# Side-chain changes in a nanobody against 5-hydroxyisourate hydrolase

## The starting design

The starting design is a 125-residue nanobody directed at 5-hydroxyisourate hydrolase. All structures and binding effects described here are computed, not measured.

Target sequence: MGSEAKHDPKTATLSSHVLDTSLGTPGKALSMKLFVQNEDGSYKALSSHKTNSDGRVKGFPTLVAGVYKLVFDTDGYYKAMNTECFYPECSVVFRTKLGEHYHVPLLVSPFGYTTYRGS

Starting nanobody: EVQLVESGGGLVQPGGSLRLSCAASGFTFSIGVMAWFRQAPGKEREGVSGIFLNNGATYYADSVKGRFTISSDNAKNTVYLQMNSLRPEDTAVYYCARFTIVFRPGKDPEIKSYWGKGTLVTVSS

Computed backbone of the complex, before any changes:
């Protein structure tokens, strides 16, 4: 996988980036899991990841069109810092279309979070 | 150019109140996080409170919960920190900050962080 993204028209691609707003720094070493939604509405686990020192995850599998969920282990992250977190986890459910790339960021604090498709 | 300008610091007695303001310019005041940090002499800078601009969710450090309130006035591009029941240990330079993550096609995501110059709060008898 080179540094330049190639948009295969038969797949979708994903990236994520975590910022810890309570510290003003990347949310490094934060675990997350990626799920795909089945036709019955349940979720099947696809992969597990941990953010690097820059708060990024690289190496998500390529996806097909569908509905996906990213689950961020925010409780585990803050517990490692002896900080109480209101959220046992934070999740983002999103849709994909073939041939597109999706950035799913998380700006997080112990009692609030936001996500958006950045620009 | 993003600019953050704090005001409202000063000398106050223990048990007193102050309201800090952070006037923001140079960006759309609808996404990202605005936050207050403080740094006491000889200590590392620590987070005090933050507000998520898109939904109004707030965060408070345990040491200030119940005493400090963050709020925003999006029409004025301003964030406030109402500080009540002040204690000597609240003495610090208070900084306003803005955080966001920006994505550009073909590039890695970037954290954008901006800081004001700070306003001094002294709590002393």
């Amino acid at each position: 996988m080179g540094s330049e993204a190639k948009h295969d028209p038969k797949t979708a691609t994903l990236s994520s980036h975590v910022l810890d707003t309570s510290l003003g720094t990347p949310g490094k070493a934060l675990s997350m899991k990626l799920f795909v939604q089945n036709e019955d509405g349940s979720y099947k686990a696809l992969s597990s990841h941990k953010t690097n020192s820059d708060g990024r995850v690289k190496g998500f599998p390529t996806l097909v069109a569908g509905v996906y969920k990213l689950v961020f282990d925010t409780d585990g992250y803050y517990k490692a810092m002896n900080t109480e977190c209101f959220y046992p986890e934070c999740s983002v459910v999103f849709r994909t279309k073939l041939g597109e790339h999706y950035h799913v960021p998380l700006l997080v604090s112990p009692f609030g979070y936001t996500t958006y498709r950045g620009s | 150019e993003v600019q953050l300008v704090e005001s409202g610091g000063g000398l106050v007695q223990p048990g007193g109140s102050l309201r800090l303001s952070c006037a923001a310019s140079g960006f759309t005041f609808s996404i990202g996080v605005m936050a207050w940090f403080r740094q006491a002499p000889g200590k590392e800078r620590e987070g005090v409170s933050g507000i998520f601009l898109n939904n109004g969710a707030t965060y408070y450090a345990d040491s200030v919960k119940g005493r400090f309130t963050i709020s925003s006035d999006n029409a004025k591009n301003t964030v406030y920190l109402q500080m009540n029941s002040l204690r000597p240990e609240d003495t610090a330079v208070y900084y306003c900050a803005r955080f966001t993550i920006v994505f550009r096609p073909g590039k890695d995501p970037e954290i954008k962080s901006y800081w004001g110059k700070g306003t001094l709060v002294t709590v002393s008898s």

Numbering is sequential along each chain and follows no antibody scheme. The binder's CDR3 lies across the target's strands, with F99, I101 and I111 around target L19. Binder V33 in CDR1 and F52 in CDR2 meet target L107, while Y59 and the framework residue F37 rest against the loop carrying target S22. Each candidate carries mutations in the binder and is compared with the reference, the best design so far.

## CDR3 and the CDR2 flank

Given E110A, predicted binding stays level. Both glutamate and alanine only graze target H17 and R56, so the charge appears to contribute little in this pose. The reference keeps E110.

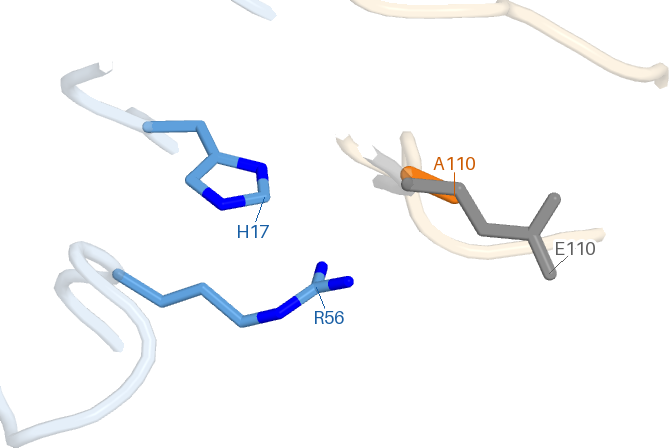
E110A beside target H17 and R56, with the old side chain gray, the new one orange and target residues blue. Here and below, any dashes link polar atoms that lie close in one sampled model; the text counts only contacts that most of the models share.

After Y59R, predicted binding deteriorates. The tyrosine rests against target S22 and S109, whereas the arginine variant cannot be placed reliably. A flexible, charged chain is probably a poor substitute for the flat ring.

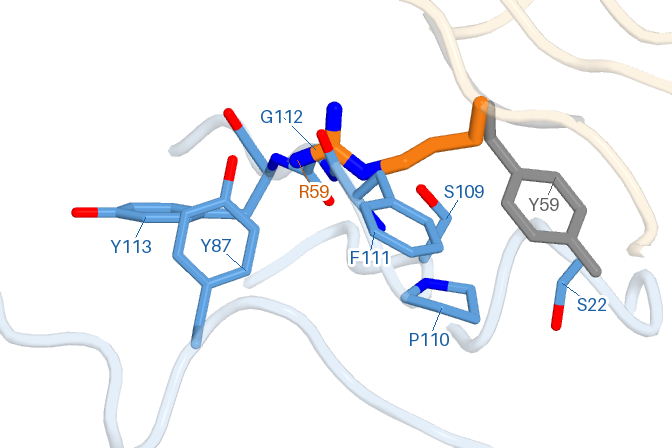
Y59R laid onto the earlier pose, near target S22, S109 and F111.

Together, T100D, F103N and S113E increase predicted affinity, and this candidate becomes the reference. The pose shifts. Binder position 100 loses its hydrogen bond to target Y116, position 103 leaves target H103, P105 and G118 for Y116, and E113 comes within reach of target L19 and G24. Binder F37 gains target G24 and F99 gains L107, although N54 loses its hydrogen bond to target T114. No single mutation can be credited.

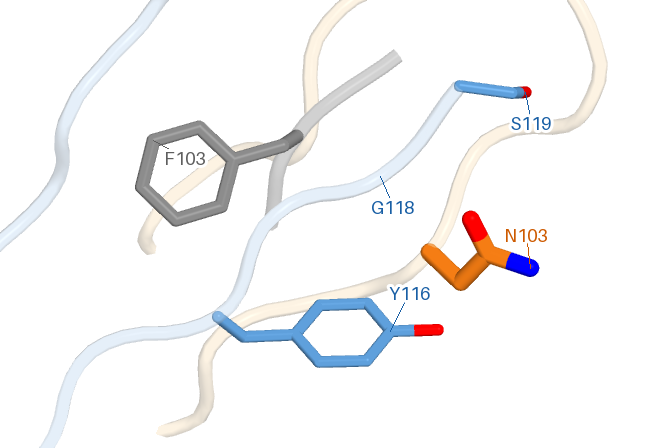
F103N, with the old binder laid onto the new pose, near target Y116, G118 and S119.

## CDR1 and the center of the interface

The G32K form is predicted to grip the target less tightly. The glycine sits just at the edge of target L107, and with lysine no dependable pose emerges. There may be little room for a side chain here.

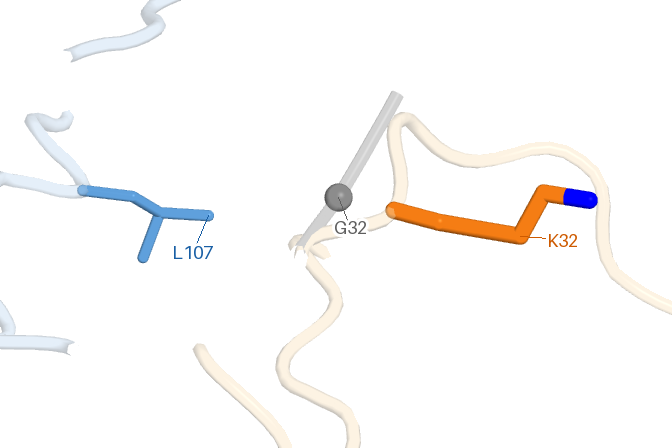
G32K beside target L107.

Variant V33L is modelled as a severely compromised binder. Valine lies against target T21, and leucine leaves the pose uncertain. Both are hydrophobic, so the likely problem is the greater length or different branching.

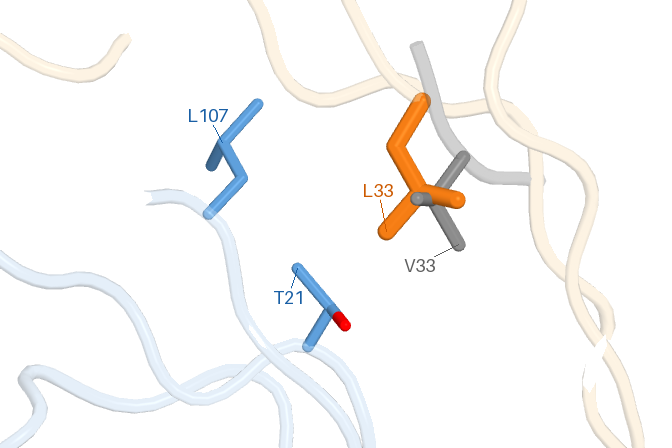
V33L with target T21 and L107.

For predicted binding, I101G is strongly detrimental. The isoleucine nestles among target P105, L107, T114, T115 and Y116, and the glycine variant has no well-defined placement. Removing the side chain presumably empties a central hydrophobic site and loosens the loop.

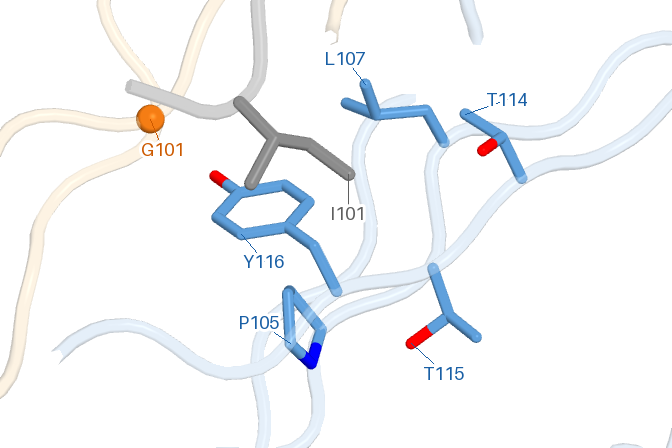
I101G among target P105, L107, T114, T115 and Y116.

With I101L, predicted binding drops. Leucine keeps target P105, L107 and Y116 and forms a backbone hydrogen bond to Y116, but loses T114 and T115. Binder F99 also slips off target L107, and new hydrogen bonds from binder N54 and D108 apparently fail to compensate. The site seems to select for shape as well as hydrophobicity.

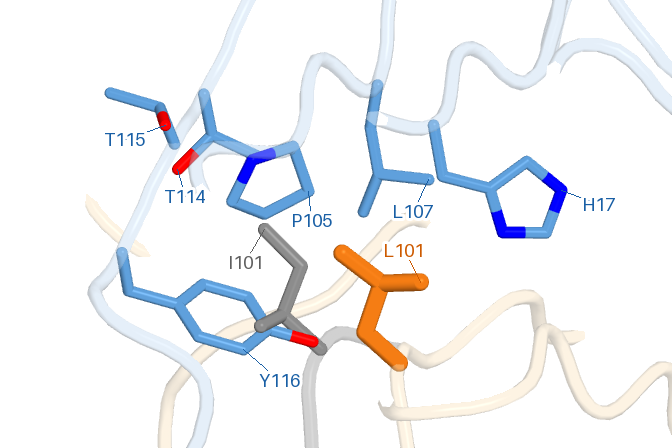
I101L among target H17, P105, L107, T114, T115 and Y116.

Predicted binding deteriorates sharply after G32I. In place of glycine's marginal contact with target L107, isoleucine gives no reliable pose. As both a charged and a hydrophobic replacement fare poorly, bulk or backbone geometry is a likelier cause than polarity.

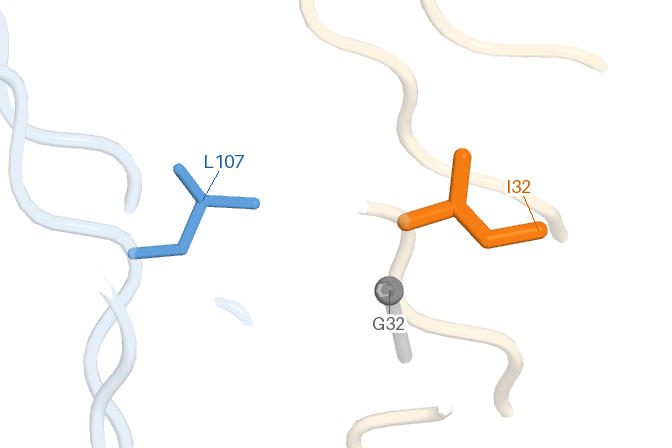
G32I beside target L107.

The I31M change greatly increases predicted affinity and is carried forward. Methionine lies against target Y116 as isoleucine does, so the visible differences are in its neighbors. Binder G32 gains a backbone hydrogen bond to Y116, D100 also bonds to that tyrosine, and V33 reaches target L107, while a few CDR3 contacts lapse. The flexible, unbranched side chain may let CDR1 settle closer.

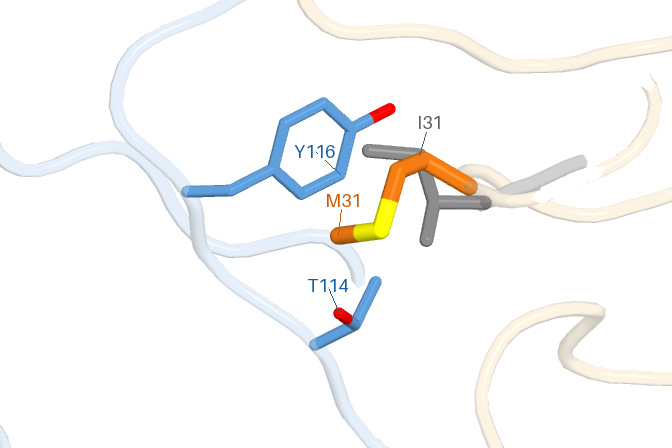
I31M with target T114 and Y116.

## The target's C-terminal tail and the adjoining surface

The P109H form is predicted to grip more tightly and becomes the reference. Proline rests on target H103, whereas histidine lies along target R117 and G118, hydrogen bonding to R117 and the G118 backbone. Binder E110 now forms a salt bridge with target R56 and a hydrogen bond to H103. These polar gains seem to outweigh the hydrogen bonds that binder I101 and N103 lose at the end of the tail.

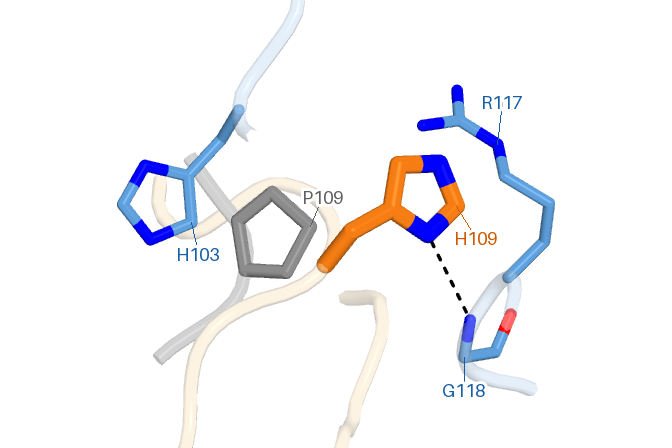
P109H with target H103, R117 and G118.

The variant combining G32S, Y59R and I101V behaves in the model as a much weaker binder, with no trustworthy pose. In the reference, G32 and I101 make backbone hydrogen bonds to target Y116, and Y59 bonds to target T21. All three positions are already sensitive to change, and their effects cannot be separated here.

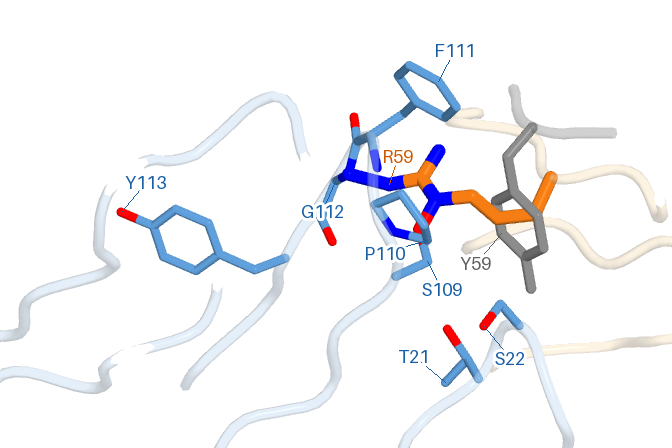
Y59R in the combined variant, near target T21, S22 and S109.

H109A is detrimental to predicted binding. Alanine makes a backbone hydrogen bond to target H103 but gives up R117 and G118, and binder E110 loses its hold on H103. This suggests that the histidine side chain itself matters, beyond the removal of proline.

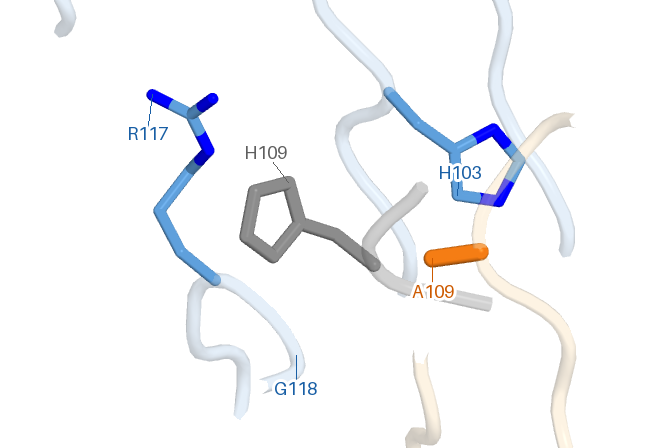
H109A with target H103, R117 and G118.

Given I101K, G106N and H109D together, predicted binding falls steeply and the pose becomes uncertain. Lysine brings a charge to the hydrophobic site at target P105 and L107, aspartate replaces the ring lying along target R117, and the original G106 has no stable contact. The lysine is a plausible cause, but it is not tested alone.

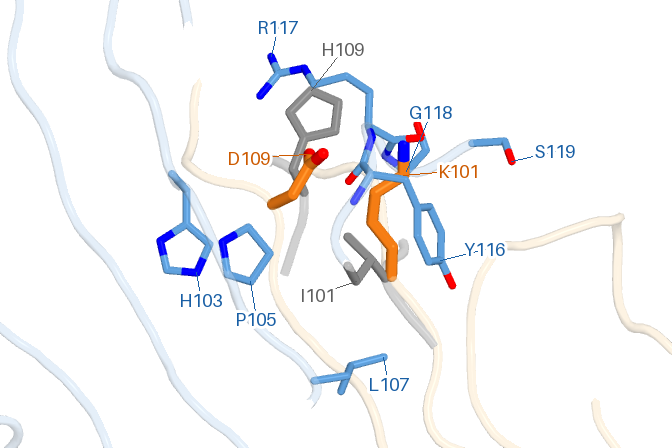
H109D and I101K laid onto the earlier pose, near target P105, L107, Y116 and R117.

## The L19–G24 segment and the CDR3 contacts

After Y59R alone on the current reference, predicted binding deteriorates sharply, again without a settled pose. Here the tyrosine hydrogen bonds to target T21, including its backbone, and lies against T21, S22 and S109. This fuller role may explain why the penalty exceeds that in the starting design.

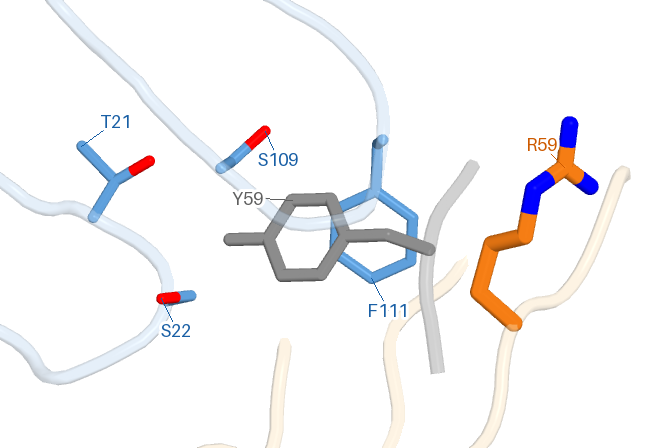
Y59R with target T21, S22, S109 and F111.

The E113D change decreases predicted affinity. Glutamate touches target L19, while the shorter aspartate makes no lasting contact. Binder F99 also loses target L107, and H109 loses R117. Since the charge is unchanged, reach appears to be what matters.

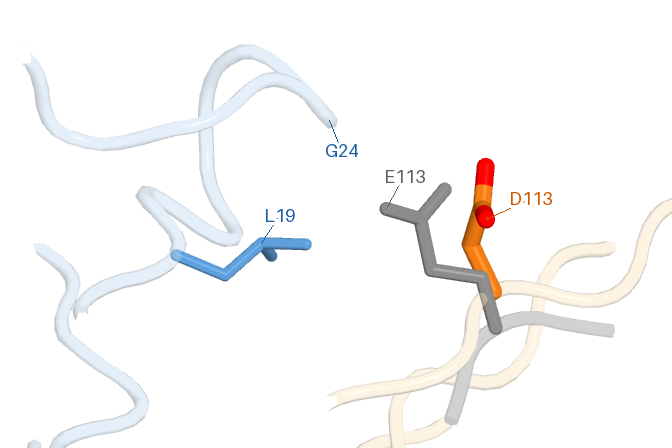
E113D near target L19 and G24.

The F99S form is expected to grip far less tightly. Phenylalanine spans target L19, T21, G24 and L107, whereas serine only brushes L19, L107 and Y116. Binder N103 and H109 also lose hydrogen bonds to the tail. A small polar group probably leaves this largely nonpolar patch unfilled.

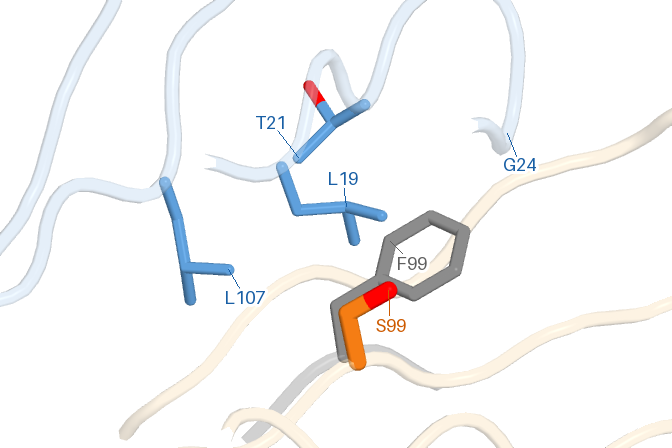
F99S with target L19, T21, G24 and L107.

Variant H109Q is modelled as a weaker binder. Glutamine still touches target R117 and bonds to the G118 backbone, but lacks the hydrogen bond to R117. It engages target H103, while binder E110 loses both H103 and its salt bridge to R56. Polarity alone seems insufficient to reproduce the arrangement around histidine.

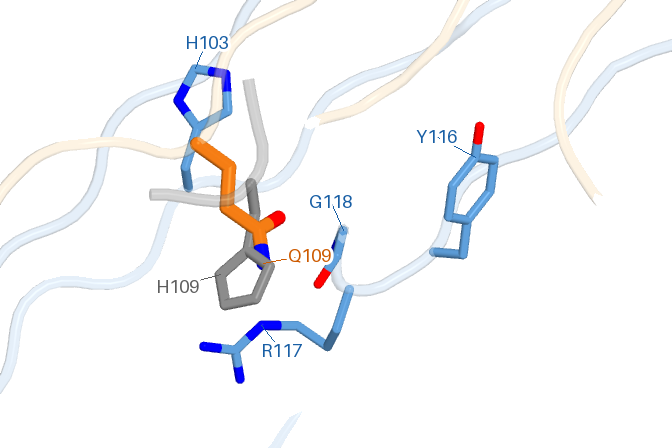
H109Q with target H103, Y116, R117 and G118.

## The resulting design

The best design carries I31M, T100D, F103N, P109H and S113E. It is predicted to bind far better than the starting nanobody, and its interface is modelled with confidence.

Final nanobody: EVQLVESGGGLVQPGGSLRLSCAASGFTFSMGVMAWFRQAPGKEREGVSGIFLNNGATYYADSVKGRFTISSDNAKNTVYLQMNSLRPEDTAVYYCARFDIVNRPGKDHEIKEYWGKGTLVTVSS

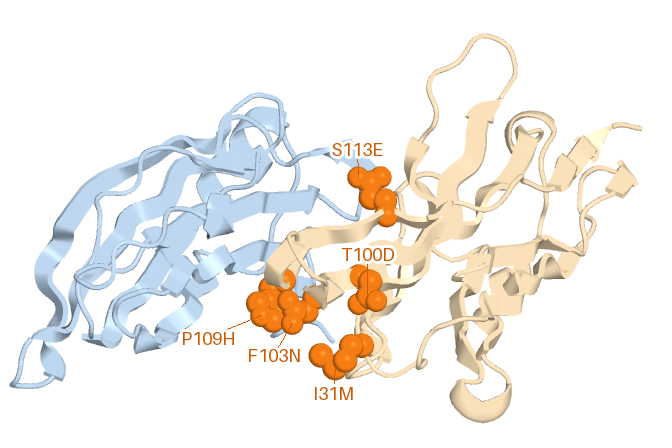
The final complex, with the target pale blue, the binder pale orange and side chains that differ from the start as orange spheres.

## What the target wants

The predictions favor a closely fitted hydrophobic center, with a large aromatic at binder position 99 over target L19 and L107, and isoleucine at 101 among target P105, L107 and Y116. In CDR1 they favor methionine at 31 against target Y116, glycine at 32 and a compact valine at 33. In CDR2, tyrosine at 59 supplies both a ring and hydrogen bonding at target T21.

At the rim, histidine is preferred at binder 109 beside target R117 and G118, and glutamate at 113 is long enough to reach target L19. Binder E110, dispensable in the starting pose, pairs with target R56 in the final one, although its removal is not retested. Binder D100 and N103 engage the tail, but their separate value is unknown.

The changes to avoid, according to the predictions, are bulk at binder 32 or 33, arginine at 59, loss of side-chain volume at 99 or 101, and alanine or glutamine at 109. Even the conservative I101L and E113D lower predicted binding, which suggests that this surface distinguishes side chains by length and shape as well as by chemical class.